Side-chain swaps in a minibinder against a Pseudonocardiales monooxygenase

The starting design is a 63-residue minibinder that lies mainly against the strands of its target, an antibiotic biosynthesis monooxygenase from a Pseudonocardiales bacterium.

Target sequence: MTNDHEVVDQAVVVIAHYRAQEGAEDTVAALLAEYSGLVRAEPGCAAFSAHQAYEDPREFVLCERYRDRTAFDQHCTSPHYLSIARDRIRPLLDRRDVTLYKGTLEP

Starting design: MSEEEKLIELAKKYGGKLIIFLEGNEVYVHIPSSDDKKLFIIRFERDKKGKFKPPTLEILEKQ

The binder's helix rests Glu4 and Ile8 on target Tyr54. From its strands, Phe21 meets target His51, while His30 and Leu39 cover target Ile15. Binder Glu58 forms a salt bridge with target Arg65, and the end of the chain runs alongside target residues 99 to 102, held by backbone hydrogen bonds. Every structure and binding effect described here is computed, not measured.

1. Q: After p.Phe21Tyr/p.Tyr28Ile/p.Ile42Leu, how well does this binder bind? A: Better than before, the prediction says, and these swaps are kept. Binder Tyr21 retains the ring contact with target His51 and also reaches Val61. Binder positions 28 and 42 make no lasting contact before or after. The extra reach may help, but no swap can be credited alone.

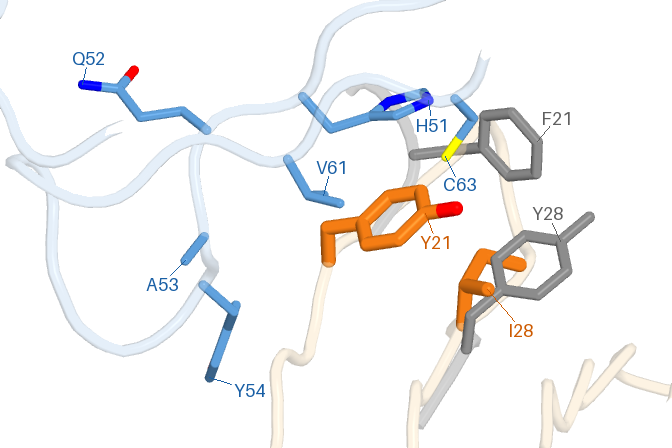
Swaps p.Phe21Tyr/p.Tyr28Ile near target His51 and Val61, with old side chains gray, new ones orange and target residues blue. Here and below, any dashes link polar atoms that lie close in one sampled model; a bond that most other predictions lack is treated as absent in the text.

2. Q: If we swap in p.Ile20Lys/p.Lys48Glu, does the binder hold on any differently? A: Yes, it is predicted to hold on far better, and this becomes the best design so far. The binder shifts, and its position 20 moves a backbone hydrogen bond from target Tyr54 to Gln52. Binder Leu18 takes over the bond to Tyr54, and binder Lys12 gains a salt bridge with target Glu55. Position 48, in a binder loop, has no steady contact either way.

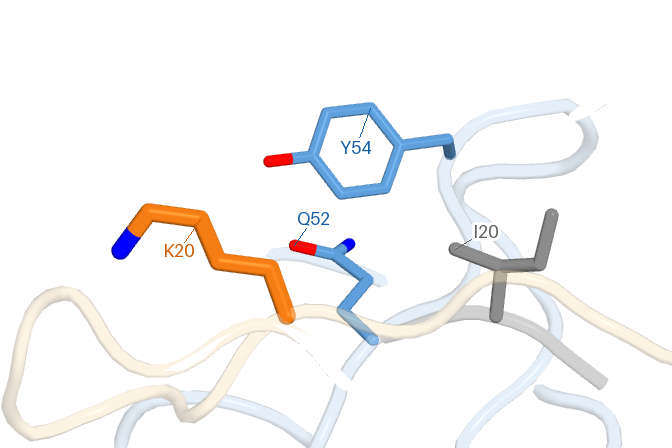
The p.Ile20Lys swap beside target Gln52 and Tyr54.

3. Q: Is p.Pro32Ser/p.Leu60Ile/p.Gln63Arg affinity-enhancing, affinity-reducing or affinity-neutral? A: Strongly affinity-reducing, as computed, so it is dropped. Beforehand, binder Leu60 lies against target Val13, Ile15 and Tyr101, binder Gln63 bonds to the backbones of target Leu100 and Tyr101, and binder Pro32 has no regular partner. The variant cannot be placed reliably on the target, so there are no new contacts to interpret.

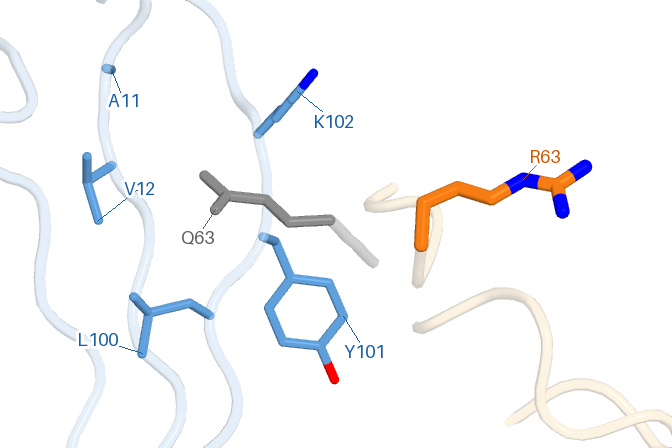
The p.Gln63Arg swap with target Leu100, Tyr101 and Lys102.

4. Q: Would p.Glu4Tyr bind better or worse than the best design so far? A: Far worse, by prediction, so Glu4 stays. The new ring still touches target Tyr54, but binder Ile8 and Lys12 both lose target Glu55. Accommodating the bulkier residue may nudge the helix away from this target loop.

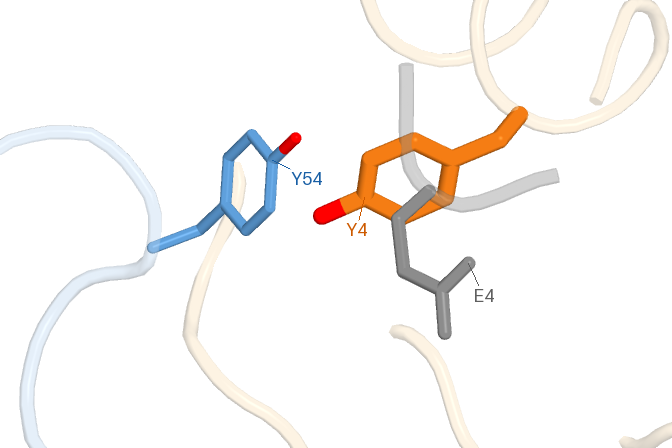
The p.Glu4Tyr swap next to target Tyr54.

5. Q: With p.Leu18Tyr/p.Glu58Met/p.Gln63Asp, is binding tightened or loosened? A: Greatly loosened, by the look of the model, and the swaps are discarded. The original residues pair with target Tyr54, Arg65 and Leu100, respectively. Uncharged methionine cannot replace the salt bridge to Arg65, but no trustworthy bound arrangement emerges, and the cause remains open.

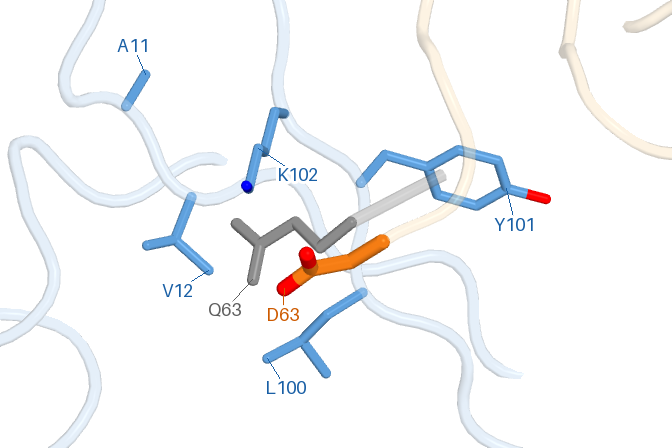
The p.Gln63Asp swap with target Leu100, Tyr101 and Lys102.

6. Q: After p.Lys20Ile, how well does this binder bind? A: It is expected to bind far less well, so Lys20 stays. The binder shifts, its position 20 bonds to target Tyr54 again, and the links from binder Leu18 to Tyr54 and binder Lys12 to target Glu55 vanish. Because binder Glu48 remains, this reversal points to Lys20 as the source of variant 2's gain. Lysine seems to act indirectly, by favoring a different alignment of the backbones.

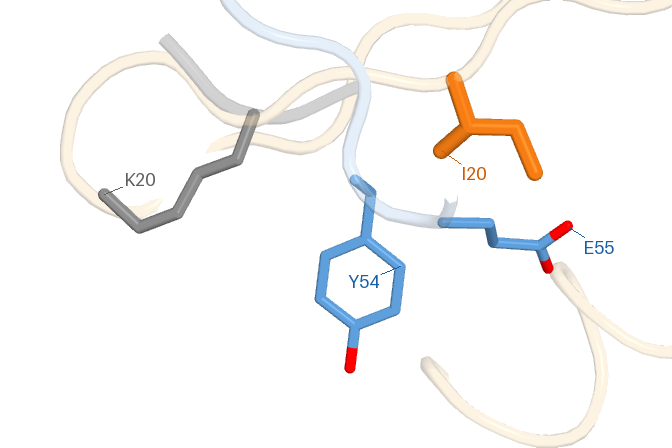
The p.Lys20Ile swap beside target Tyr54 and Glu55.

7. Q: If we swap in p.Glu23Asp, does the binder hold on any differently? A: Yes, it loses much of its predicted hold, and Glu23 is retained. Glutamate in this binder loop forms a salt bridge with target Arg40, whereas aspartate only grazes target His51. Binder Ile19 also loses target Gln52 and Ala53. The charge is unchanged, so the shorter side chain may make the bridge harder to form.

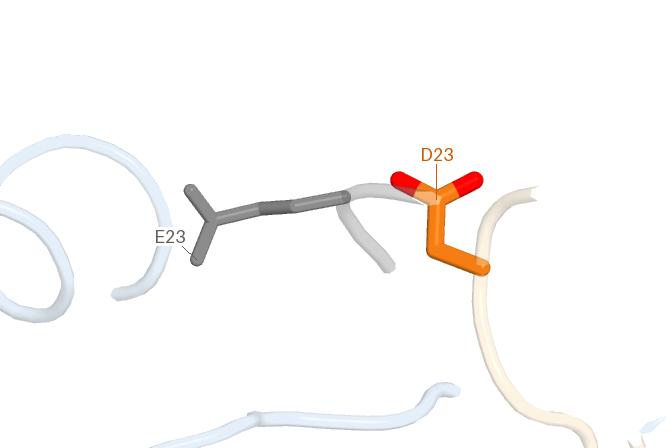
The p.Glu23Asp swap, with no target residue near enough to draw.

8. Q: Does p.Lys62Leu/p.Gln63Phe enhance affinity, reduce it or leave it alone? A: It sharply reduces computed affinity and is not kept. Binder Lys62 rests on target Thr99 and Tyr101, which leucine merely brushes. Binder Phe63 keeps the backbone bond to target Leu100 and reaches Gln10 and Val12, but cannot make glutamine's hydrogen bond to Tyr101. The added hydrophobic surface apparently fails to repay these losses.

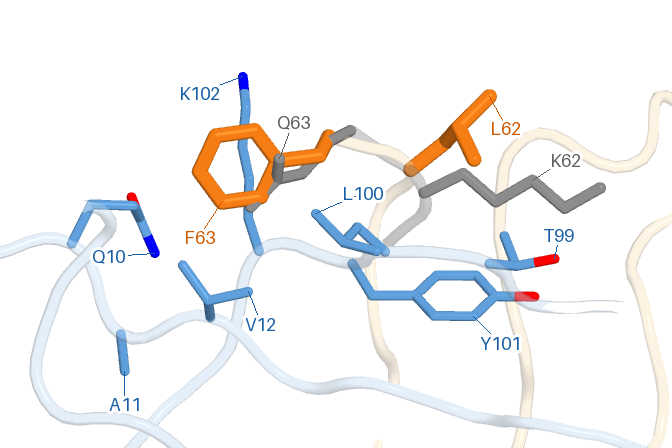
Swaps p.Lys62Leu/p.Gln63Phe among target Val12, Thr99, Leu100 and Tyr101.

9. Q: Would p.Ile8Arg/p.Glu58Asn bind better or worse than the best design so far? A: Far worse in the model, so both swaps are dropped. Binder Arg8 trades packing against target Tyr54 and Glu55 for a salt bridge with Glu55. However, the binder shifts, its Lys12 loses that same partner, and its Asn58 gives up the bridge to target Arg65. A new charge pair need not be a net gain.

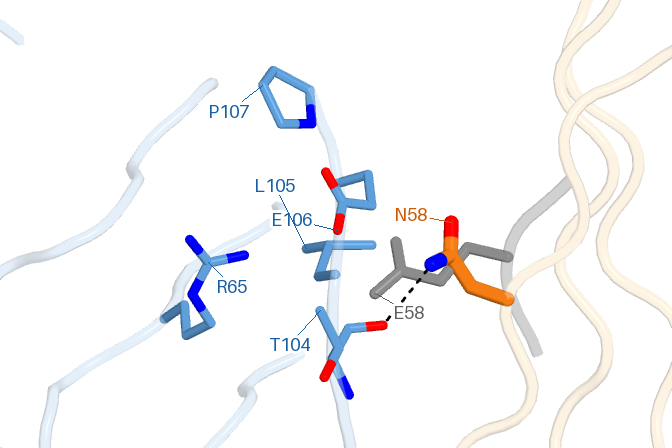
The p.Glu58Asn swap near target Arg65, Glu106 and Pro107.

10. Q: With p.Leu22Phe, is binding tightened or loosened? A: Much loosened, according to the prediction, so Leu22 stays. This binder leucine nestles among target Ala29, Leu32, Ala50, His51 and Phe60, with a backbone bond to Ala50. Phenylalanine lies against target Gln52 instead, suggesting that its rigid ring does not fit the pocket.

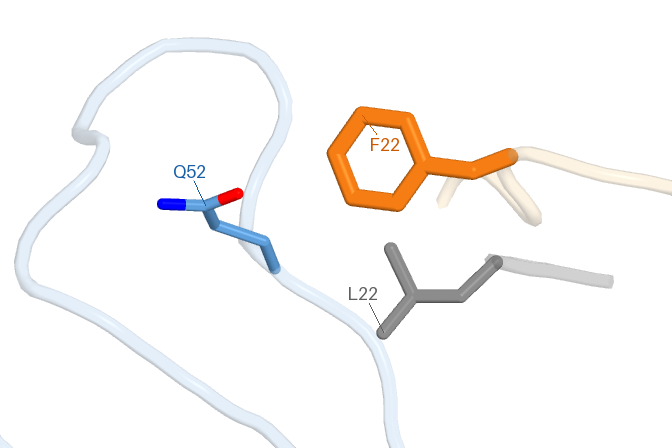
The p.Leu22Phe swap beside target Gln52.

11. Q: After p.Ile19Tyr, how well does this binder bind? A: Better than before, as modelled, making this the best design so far. Binder Tyr19 meets the same target residues as isoleucine: His51, Gln52, Ala53 and Val61. Its broad ring may cover them more fully. Binder His30 also gains target Val61, although binder Lys17 and Arg43 lose target His17 and Pro107, respectively.

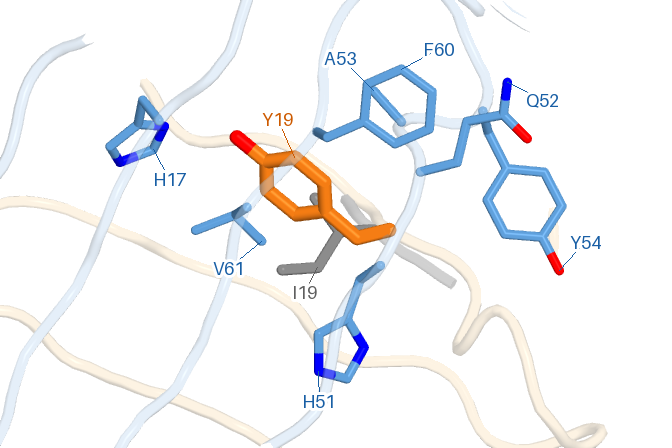
The p.Ile19Tyr swap with target His51, Gln52, Ala53 and Val61.

12. Q: If we swap in p.Lys20Val/p.His30Tyr, does the binder hold on any differently? A: Yes, its computed hold is far weaker, and neither swap is kept. Binder Val20 lacks the backbone bond to target Gln52, while binder Tyr30 keeps target Ile15 and exchanges Val61 for Cys63. The binder shifts and its helix loses target Tyr54. Valine branches near the backbone as isoleucine does and may share its drawback, though Tyr30 could contribute.

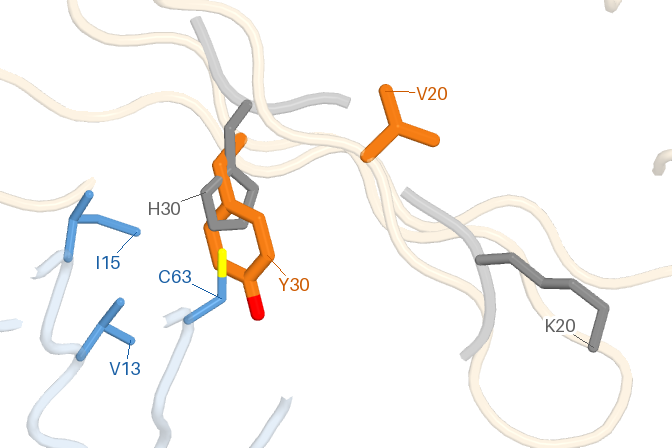
Swaps p.Lys20Val/p.His30Tyr with target Val13, Ile15 and Cys63.

13. Q: Is p.Lys17Tyr affinity-enhancing, affinity-reducing or affinity-neutral? A: Roughly affinity-neutral, by prediction, so Lys17 stays. The binder lysine hardly reaches target Glu59, whereas tyrosine lies against Ala53, Glu55, Asp56 and Glu59. Meanwhile, binder Ile8 loses target Tyr54, and binder Lys12 its bridge to target Glu55. The gains and losses plausibly cancel.

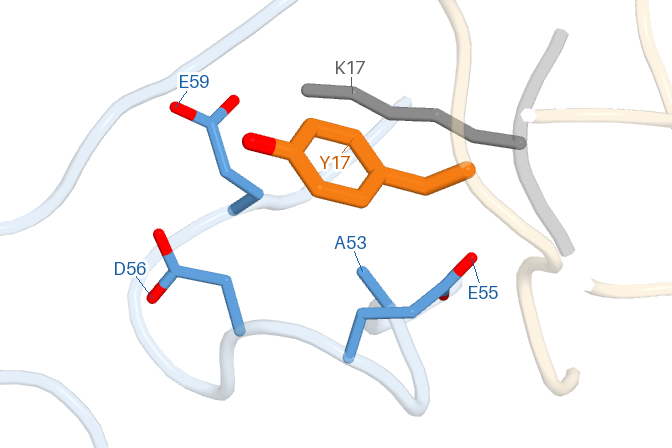
The p.Lys17Tyr swap near target Ala53, Glu55, Asp56 and Glu59.

14. Q: Would p.Val27Phe bind better or worse than the best design so far? A: Worse, as computed, so Val27 is retained. Either residue touches target Tyr54, but with phenylalanine present, binder Lys20 no longer rests against it. The larger side chain may crowd an already occupied spot.

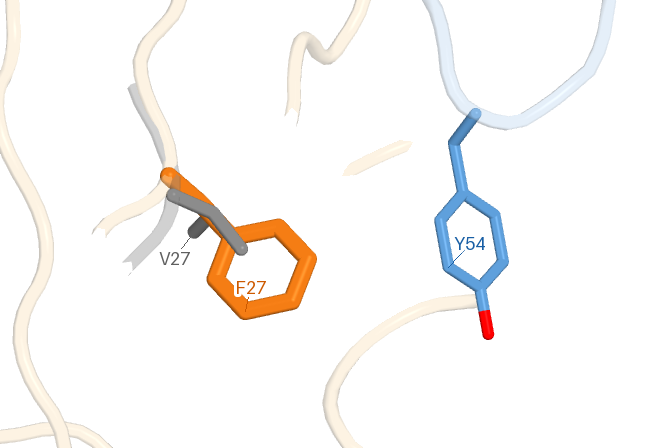
The p.Val27Phe swap next to target Tyr54.

15. Q: With p.Tyr21Pro/p.Glu23Asp, is binding tightened or loosened? A: Loosened, the model suggests, and the pair is dropped. Binder Pro21 keeps target His51 but loses Ser49, and proline generally suits strands poorly. Here binder Asp23 preserves the salt bridge with target Arg40, so aspartate can reach in some settings. Either swap could account for the decline.

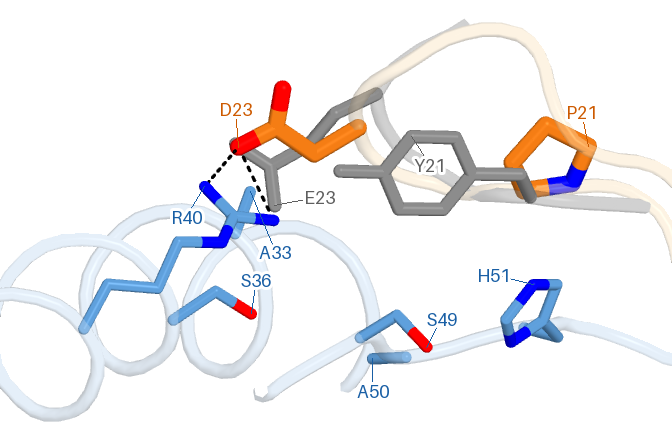
Swaps p.Tyr21Pro/p.Glu23Asp near target Arg40, Ser49 and His51.

16. Q: After p.Tyr19Asn/p.Lys20Met/p.Leu22Trp, how well does this binder bind? A: It is predicted to bind far less well, and the variant is set aside. The binder shifts, and the new residues only skim the target. Binder Tyr19's packing is gone, as are the backbone bonds to target Gln52 and Ala50. Tryptophan may be too large for leucine's pocket, but its share of the loss cannot be separated.

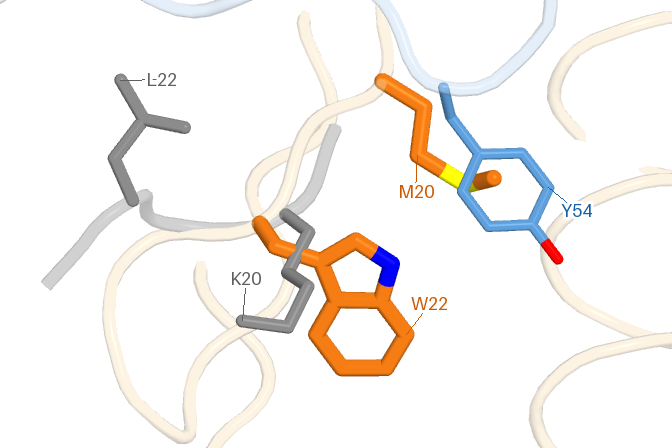
Swaps p.Lys20Met/p.Leu22Trp with target Tyr54.

The best design overall is variant 11, which carries p.Ile19Tyr/p.Ile20Lys/p.Phe21Tyr/p.Tyr28Ile/p.Ile42Leu/p.Lys48Glu and is predicted to bind far better than the start.

Final design: MSEEEKLIELAKKYGGKLYKYLEGNEVIVHIPSSDDKKLFILRFERDEKGKFKPPTLEILEKQ

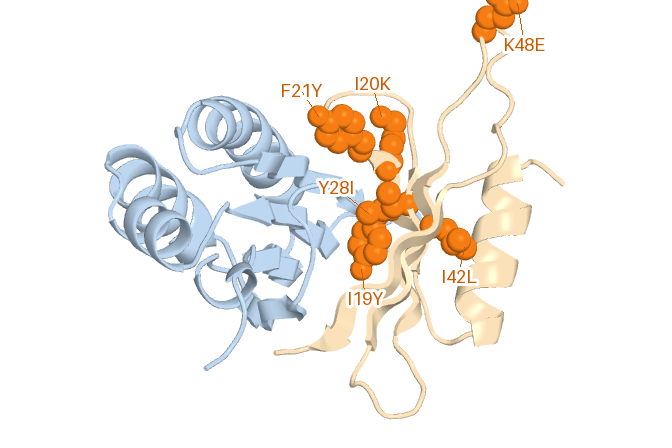
The final complex, with the target pale blue, the binder pale orange and side chains that differ from the start as orange spheres.

The predictions favor a binder whose residues 18, 20 and 22 pair their backbones with target Tyr54, Gln52 and Ala50. Along this stretch, they prefer tyrosine at 19 for broad packing, lysine at 20, a pocket-sized leucine at 22, and glutamate at 23 facing target Arg40. Tyrosine at 21 also fits, though it is never tested alone.

Around that core, they favor keeping binder Glu4, Ile8 and a small Val27 against target Tyr54, with salt bridges from binder Lys12 and Glu58 to target Glu55 and Arg65. Binder Leu60, Lys62 and a hydrogen-bonding Gln63 appear to suit the surface around target Tyr101, although that evidence comes from combined swaps.

The predictions discourage aromatic rings at binder positions 4, 22 and 27, isoleucine and perhaps valine at 20, and shortening Glu23. Extra contacts seem to bring little when they displace existing backbone bonds or salt bridges.